How does a binder grip a surface where greasy side chains lie among charged and polar ones? The target here, a tetratricopeptide repeat protein from Oscillatoriophycideae, offers helices bearing leucines, a valine and a tryptophan alongside arginines, aspartate and serines. A nanobody must cover the first group without stranding the second away from water.

The target sequence: MAACNNAETLAPNDLNIKDSRGLVRALTGDNKGAIEDFQAFIQGTNNREAEERRQSWINDLENNQNPFTSEELDKLKKESESN

The starting nanobody: QVQLQESGGGLVQAGGSLRLSCAASAAVFARYVLGWYRQAPGKERAAAAAAHGGGVVRAADSVKGRFTISRDNAKNTVYLQMNSLKPEDTAVYYCAAFSFGDTASLYWGQGTQVTVSS

Predicted complex (target, then binder):
């Protein structure tokens, strides 16, 4: 019962689940799984900035590079503080 | 705005255990990926584990089998259970919240020191 409670989501909620799982996977070393999840997010989102950011992360992962370098983390932190 | 409260750090002997806690608001807990990073002296900050409210949890390969991340939805808290601690685990451990969706944002806690003596 509880293991399946998030299996059926509406399209926006499903995209948020894929995006979040992709992030967890990328942070913890599952590059292939992260790429799949971010690609699914890109196909469903209408937000160009969000799409471009995930594509940049995908490019890094495809080249076996960590997208969450100190520089990227600092950029994300500064953007959070600005908004 | 986004506030993360870490606790549970301290001094422990090698082979011992600690449990770190990170409490967040209900809104942050529901919408953000909560994770633990650590920064050892002279090293870059590195992810140790991450969790999402939809049931996705993972620990980094470097600590897999020794560290476990879990969530308590009633308390809006994530835990990092650290077992079989080694001196190499000595670091400041940070709770972090990544937003998802249209904005990608990152918020950090203040950090908690974990010191593992041999």
């Amino acid at each position: 019962m509880a293991a399946c409670n998030n299996a059926e989501t509406l399209a926006p909620n499903d995209l948020n689940i894929k995006d979040s799982r992709g992030l967890v996977r990328a942070l913890t070393g599952d590059n292939k799984g992260a790429i799949e999840d971010f690609q699914a997010f890109i196909q469903g989102t209408n937000n160009r900035e969000a799409e471009e950011r995930r594509q940049s992360w995908i490019n890094d992962l495809e080249n076996n590079q960590n997208p969450f370098t100190s520089e990227e983390l600092d950029k994300l932190k500064k953007e959070s503080e600005s908004n | 705005q986004v506030q993360l409260q870490e606790s549970g750090g301290g001094l422990v002997q090698a082979g011992g255990s600690l449990r770190l806690s990170c409490a967040a608001s209900a809104a942050v807990f529901a919408r953000y990926v909560l994770g633990w990073y650590r920064q050892a002296p002279g090293k870059e900050r590195a992810a140790a584990a991450a969790a999402h409210g939809g049931g996705v949890v993972r620990a980094a390969d470097s600590v897999k089998g020794r560290f476990t991340i879990s969530r308590d939805n009633a308390k809006n808290t994530v835990y990092l259970q650290m077992n079989s601690l080694k001196p190499e685990d000595t670091a400041v451990y940070y709770c972090a919240a990544f937003s998802f969706g249209d904005t990608a944002s990152l918020y950090w806690g203040q950090g908690t020191q974990v010191t593992v003596s041999s």

All structures and outcomes here are computed, so any verdict on binding is a prediction from a modelled interface. Numbering runs sequentially along each chain rather than by an antibody scheme. Each trial edits the best design so far, called the reference, which stays unchanged unless the edits are kept.

How should V56I with F100R rank against the starting design? Above it, by prediction, so both edits are kept. In CDR2, Ile56 covers the target's Arg21 and Val24 just as valine did. In CDR3, Arg100 stays against the target's Asn16 and Asp19 and adds a hydrogen bond to Ser20. A polar side chain may suit that patch better than phenylalanine, though neither edit is tested alone.

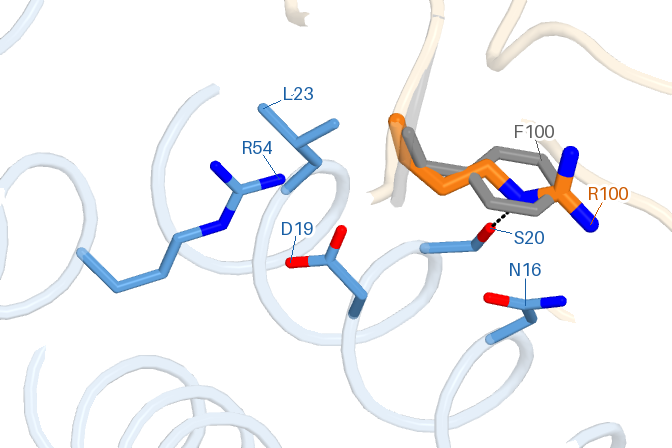
F100R beside the target's Asn16, Asp19 and Ser20, with the old side chain gray, the new one orange and target residues blue. Throughout, dashed lines are the polar contacts of just the one model drawn; only those that persist from model to model count as bonds in the text.

Does A50L with R58Q improve binding, or is it a liability? It is predicted to be a severe liability, with no reliable pose. In the reference's CDR2, Ala50 touches the target's Val24 and Leu27, while Arg58 hydrogen-bonds to both side chain and backbone of its Thr28. Leucine may crowd the first spot, and glutamine may fall short of the second.

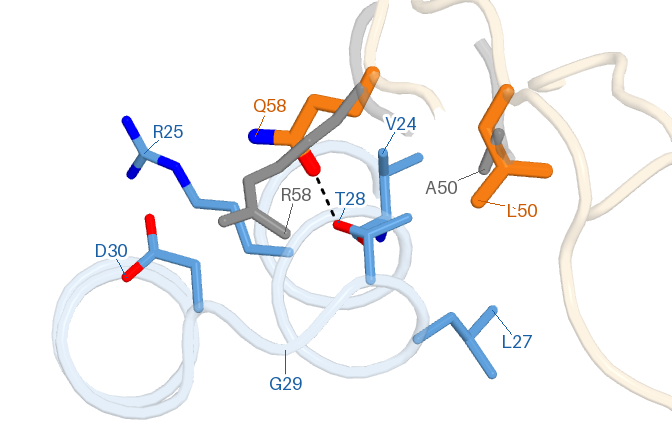
R58Q and A50L near the target's Val24, Leu27 and Thr28.

Does A104L with L106P, both in CDR3, help or hurt? It hurts in the model, which finds no dependable placement. Ala104 had touched the target's Arg53. Leu106 had lain on its Leu73 and Leu76, with a backbone hydrogen bond to Ser80. Proline restricts the backbone and lacks an amide hydrogen, making it a plausible culprit.

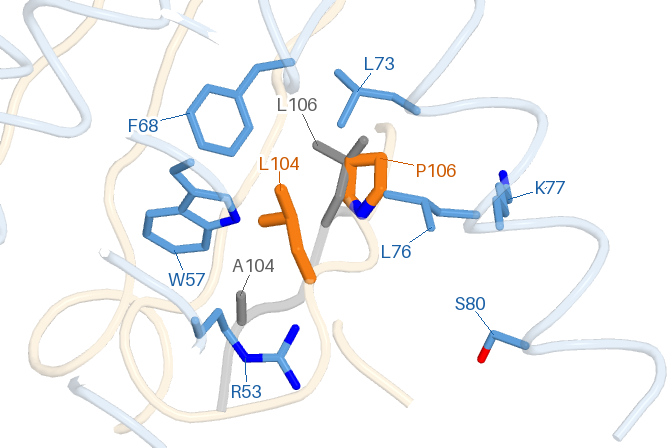
A104L and L106P near the target's Arg53, Leu73, Leu76 and Ser80.

Is binding stronger or weaker with I56V and L106G? Weaker, by prediction, and again the pose is uncertain. Val56 already sat on the target's Arg21 and Val24 at the start, so suspicion falls on glycine, which leaves nothing to cover its two leucines.

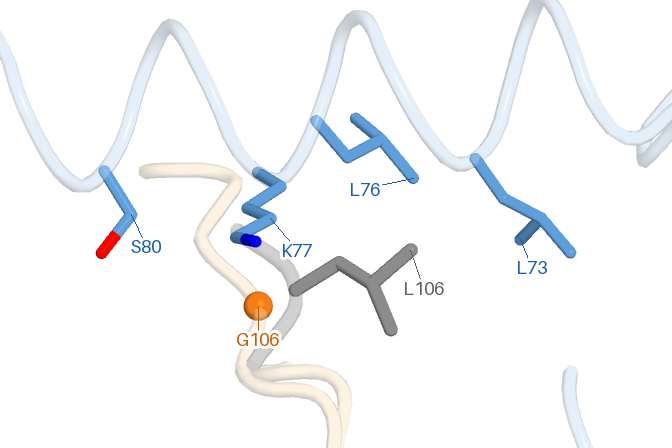
L106G facing the target's Leu73, Leu76 and Ser80.

Where should S105R with L106N rank? Below the reference in predicted binding. Ser105 had touched the target's Ser80, but now neither edited residue holds a lasting contact, and other CDR3 contacts slip. Asparagine is near leucine in size, yet its amide is probably a poor partner for a hydrophobic patch.

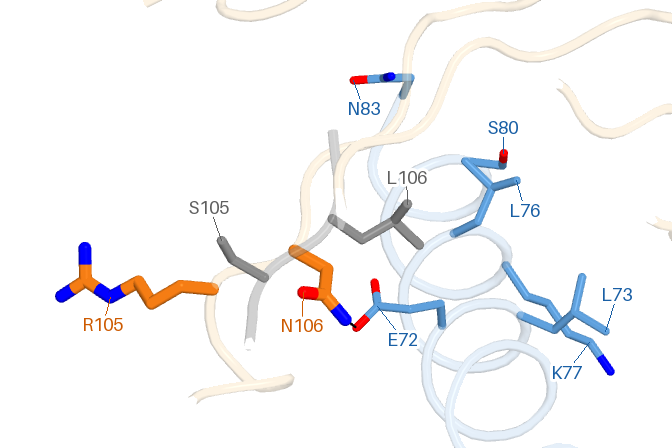
L106N and S105R near the target's Leu73, Leu76 and Ser80.

Are H52T, I56F and R100T an improvement or a liability? A large predicted improvement, and all three are kept. Thr52 in CDR2 touches the target's Ser20, as histidine did. Phe56 extends beyond its Arg21 and Val24 to Arg25, plausibly because a flat ring lies well along arginine side chains. Thr100 gives up the target's Asn16 but retains the hydrogen bond to Ser20, so that bond needs no positive charge. The credit belongs to the set.

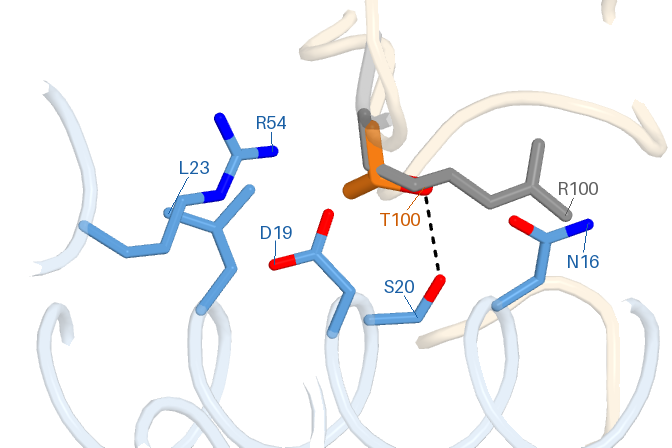
R100T beside the target's Asn16, Asp19 and Ser20.

Do the CDR3 edits F98I, A104L and S105R help or hurt? They help, by prediction, and are carried forward. Where alanine touched only the target's Arg53, Leu104 also reaches Arg54, Trp57 and Leu76. Ile98 keeps just the target's Leu23, one of several hydrophobic partners of phenylalanine, while Arg105 touches its Ser80 and Asn83. Leu104 and Arg105 each lost earlier alongside an edit at 106, which hints that losing Leu106 was the trouble.

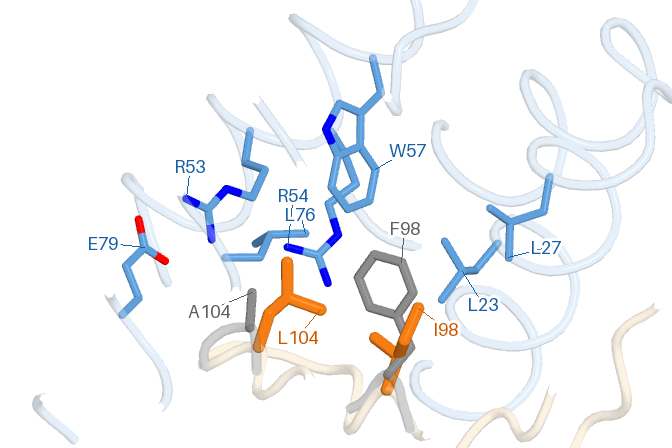
A104L and F98I among the target's Leu23, Arg53, Trp57 and Leu76.

Stronger or weaker with F56P, I98R and L106I? Much weaker, the model predicts, and no pose is trustworthy. Proline removes the ring from the target's Arg21, Val24 and Arg25, arginine puts a charge where isoleucine met its Leu23, and isoleucine changes the branching at 106. Any of these could contribute.

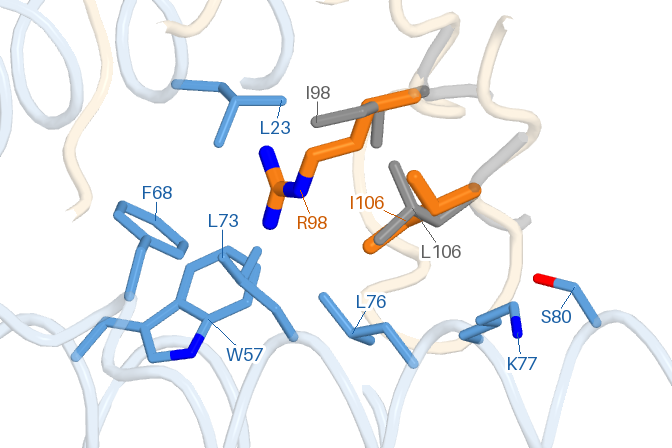
L106I and I98R laid onto the earlier design's pose, near the target's Leu23, Leu73 and Leu76.

How should A50D, R58Y and D102E rank together? Below the reference, as modelled, with a shifted pose. Asp50 leaves the target's Val24, an unwelcoming neighbour for a charge. Tyr58 touches its Thr28 without arginine's hydrogen bonds. In CDR3, Asp102 had bonded to the target's Thr45 and touched Asn47, whereas glutamate only grazes Asn16.

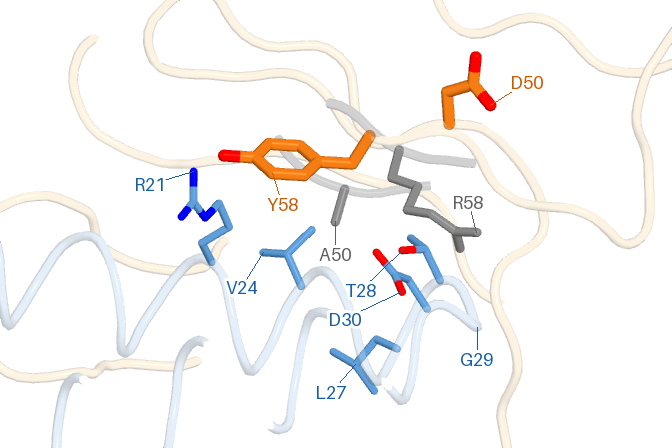
R58Y and A50D near the target's Arg21, Val24 and Thr28.

Does G53P with L106A improve binding, or is it a liability? A liability, by prediction. Pro53 in CDR2 merely brushes the target's Ser20, where glycine had no regular partner. Ala106 keeps the target's Leu73 but loses Leu76 and the bond to Ser80, suggesting that a methyl group is too little here.

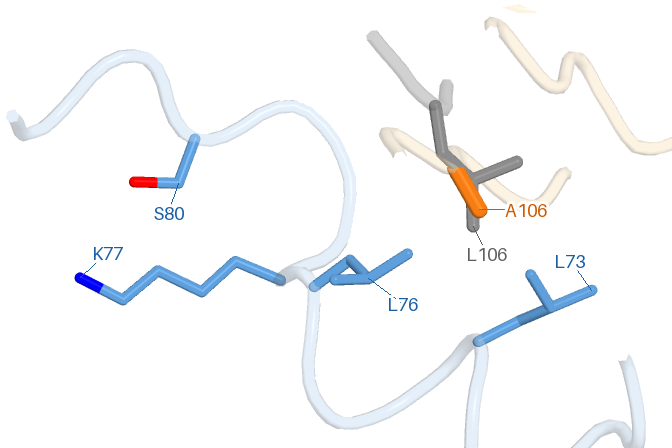
L106A facing the target's Leu73, Leu76 and Ser80.

Do F56M, R58K and D102L help or hurt? They are predicted to hurt. Met56 no longer reaches the target's Arg25, and Leu102 touches its Asn47 but cannot bond to Thr45. Lys58 preserves the charge yet loses both bonds to the target's Thr28, which suggests that arginine's forked tip matters more than charge alone.

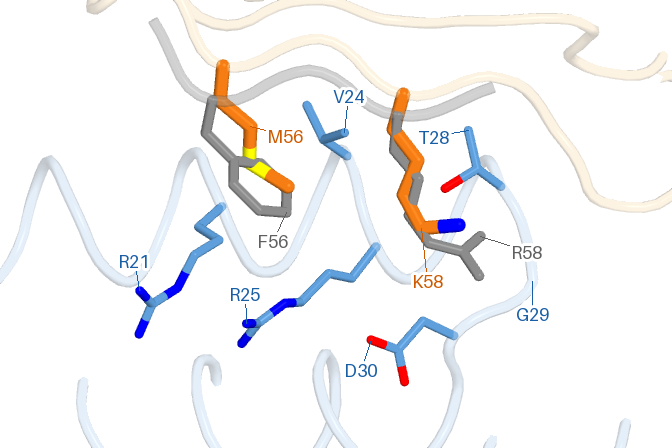
R58K and F56M near the target's Val24, Arg25 and Thr28.

Is binding stronger or weaker with V33I, D102G and L104W? Far weaker, by prediction. Ile33 in CDR1 keeps valine's contacts with the target's Ser20, Leu23 and Val24. Gly102 forfeits the bond to its Thr45. Trp104 trades the target's Arg53 and Arg54 for Leu23 and Phe68, and the binder's Gly101 loses its backbone bond to Arg54. The larger ring may be displacing the loop.

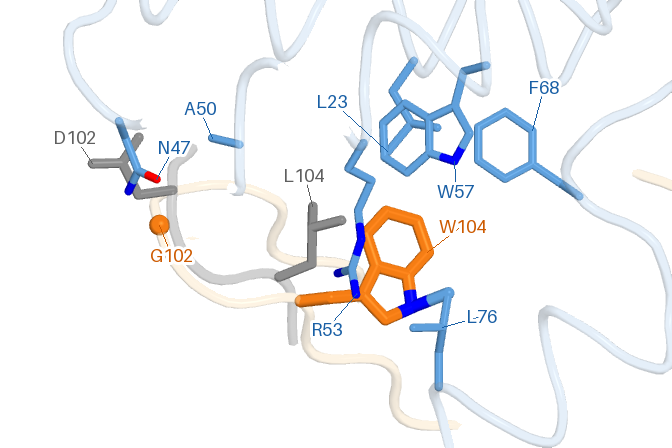
L104W and D102G near the target's Asn47, Arg53, Trp57 and Phe68.

Where should A50I with R58Q rank? Far below the reference in the prediction. Ile50 adds the target's Leu27, but the binder's Val33 comes away from the target's Leu23 and Val24, as though the extra bulk props the surfaces apart. Gln58 touches the target's Thr28 without bonding to it.

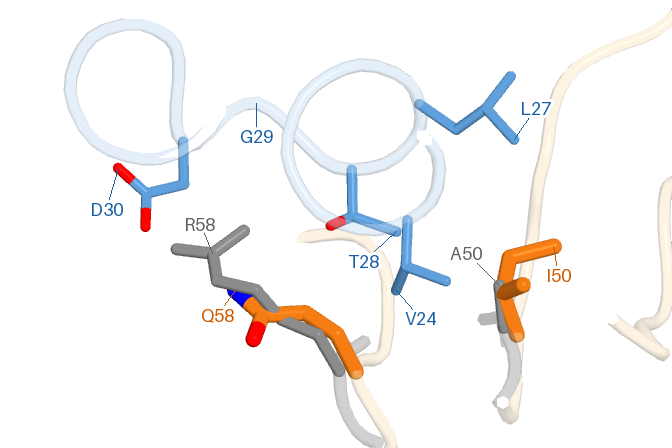
R58Q and A50I near the target's Val24, Leu27 and Thr28.

Is S99R with T103I an improvement or a liability? A predicted improvement, so both are kept. Neither CDR3 position holds a steady target contact before or after, and the only gain is the binder's Thr100 settling against the target's Ser20. The contacts do not really explain this result.

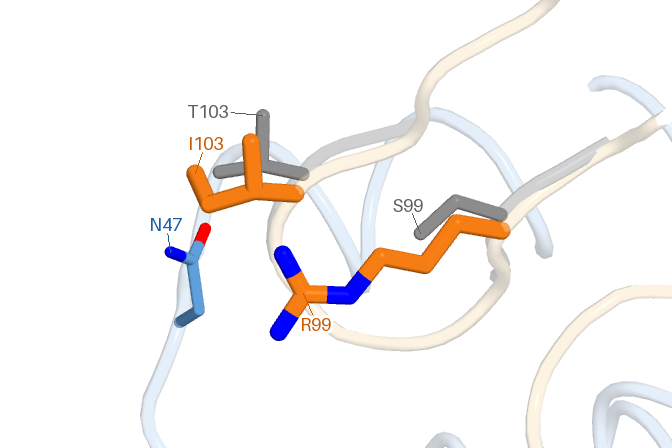
T103I and S99R with the target's Asn47.

Do I98T, I103V and R105P help or hurt? They hurt badly, by prediction. Thr98 still meets the target's Leu23, though with a more polar surface, and Val103 stays out of contact. Pro105 touches the target's Leu73 instead of Ser80. The binder's Asp102 loses the target's Thr45 and Leu104 loses Arg53, so proline may be reshaping CDR3.

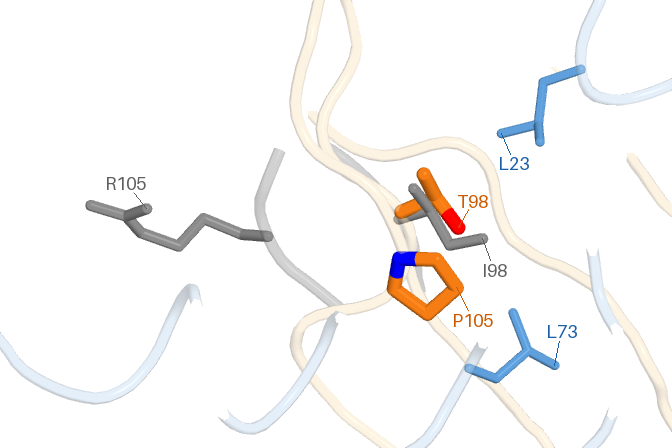
R105P and I98T near the target's Leu23 and Leu73, with the old binder laid onto the new pose.

Stronger or weaker with V33W and G101K? Much weaker in the model, and the binder shifts. Trp33 exchanges the target's Leu23 for Arg21. Gly101 had made backbone bonds to the target's Asp19 and Arg54, while lysine only skims Asn16. Both positions probably lack room for so much side chain.

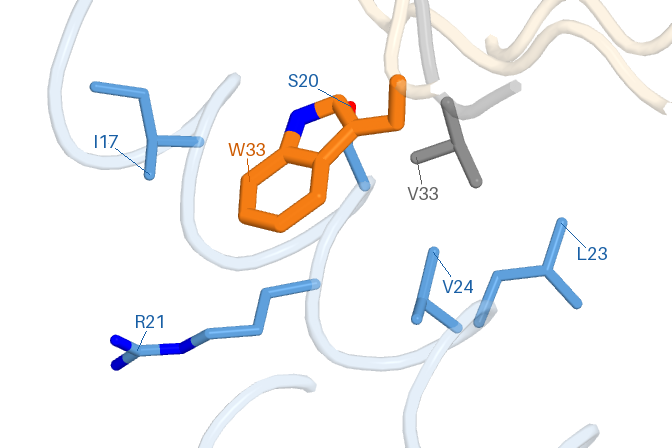
V33W against the target's Ser20, Arg21, Leu23 and Val24.

How should A51W, I98F and L106Y rank? Far below the reference, by prediction, with no convincing pose. Ala51 in CDR2 had scarcely reached the target's Val24. Phe98 was accommodated in earlier designs, so crowding by tryptophan, or by tyrosine at the target's Leu73 and Leu76, seems likelier.

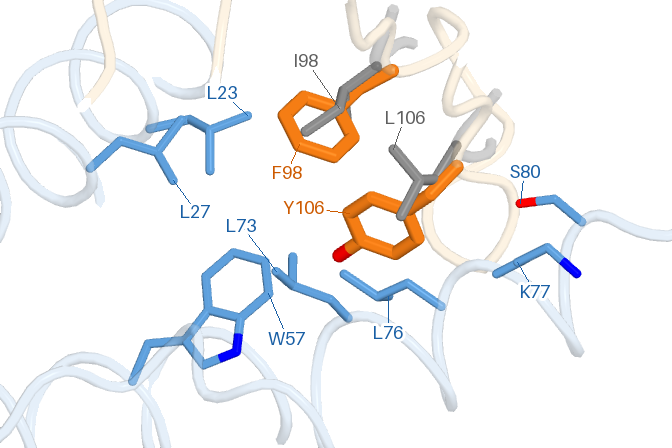
L106Y and I98F laid onto the earlier design's pose, near the target's Leu23, Leu73 and Leu76.

Do R58L, I98T and I103T improve binding, or are they a liability? A heavy predicted liability. Leu58 rests on the target's Val24 and Arg25, abandoning Thr28 and Asp30. Thr98 retains the target's Leu23, and Thr103 has no steady partner. The lost Thr28 hydrogen bonds are the most visible cost.

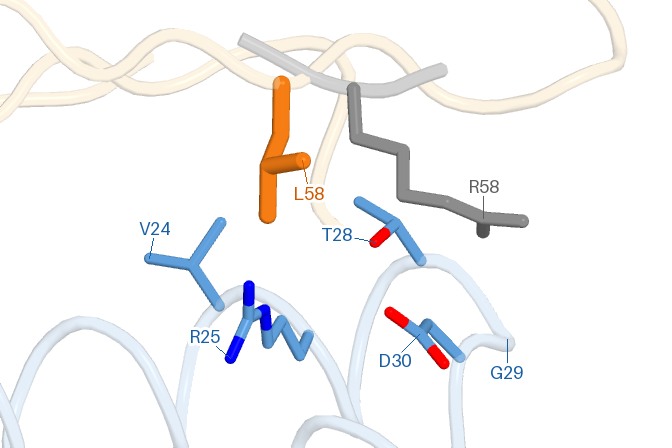
R58L near the target's Val24, Arg25, Thr28 and Asp30.

Does V33R with L104A help or hurt? It is predicted to hurt greatly, leaving no reliable pose. Arginine brings length and charge to where valine met the target's Leu23 and Val24. Alanine is probably too short to retain leucine's reach to the target's Trp57 and Leu76.

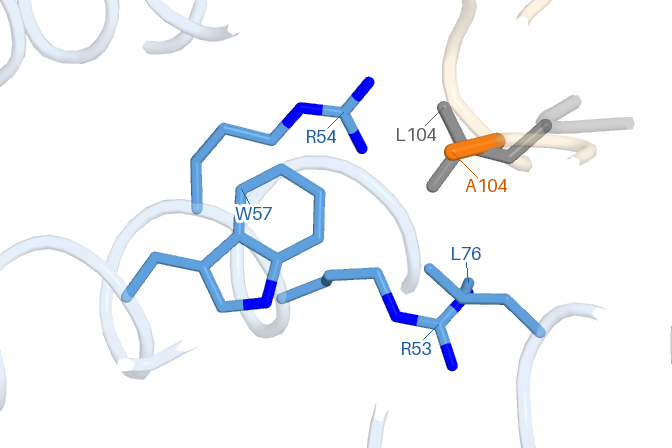
L104A laid onto the earlier design's pose, near the target's Arg53, Arg54, Trp57 and Leu76.

The best design overall carries H52T, V56F, F98I, S99R, F100T, T103I, A104L and S105R. Its predicted binding is far better than the start's, and its interface is modelled with confidence.

The final sequence: QVQLQESGGGLVQAGGSLRLSCAASAAVFARYVLGWYRQAPGKERAAAAAATGGGFVRAADSVKGRFTISRDNAKNTVYLQMNSLKPEDTAVYYCAAIRTGDILRLYWGQGTQVTVSS

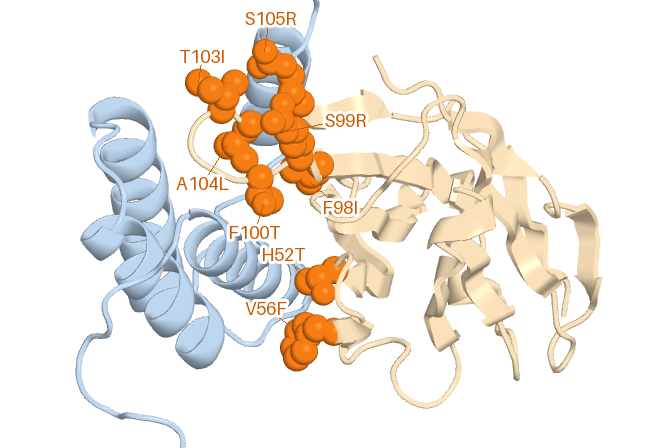
The whole final complex, target pale blue and binder pale orange, with side chains that differ from the start as orange spheres.

So what does this target want? With the caution that edits always came in groups, the predictions favor well-fitted hydrophobic side chains over its greasy patches: Val33 and a small Ala50 at the target's Val24, Ile98 at its Leu23, Leu104 beside its Trp57, and Leu106 across its Leu73 and Leu76. The framework's Tyr37, Ala47 and Trp108, never edited, add cover for the target's Leu27 and Leu73.

Along the polar rim, they favor the binder's Phe56 against the target's Arg21 and Arg25, and Thr52 and Thr100 at its Ser20. They also favor keeping the hydrogen bonds from Arg58 to the target's Thr28, from the Gly101 backbone to its Asp19 and Arg54, and from Asp102 to its Thr45. Every variant that replaced the binder's Arg58 or Leu106 was predicted to bind less well. The predictions likewise discourage charges against the hydrophobic patches, extra bulk at binder positions 33, 50, 51 and 101, and new prolines in the contact loops.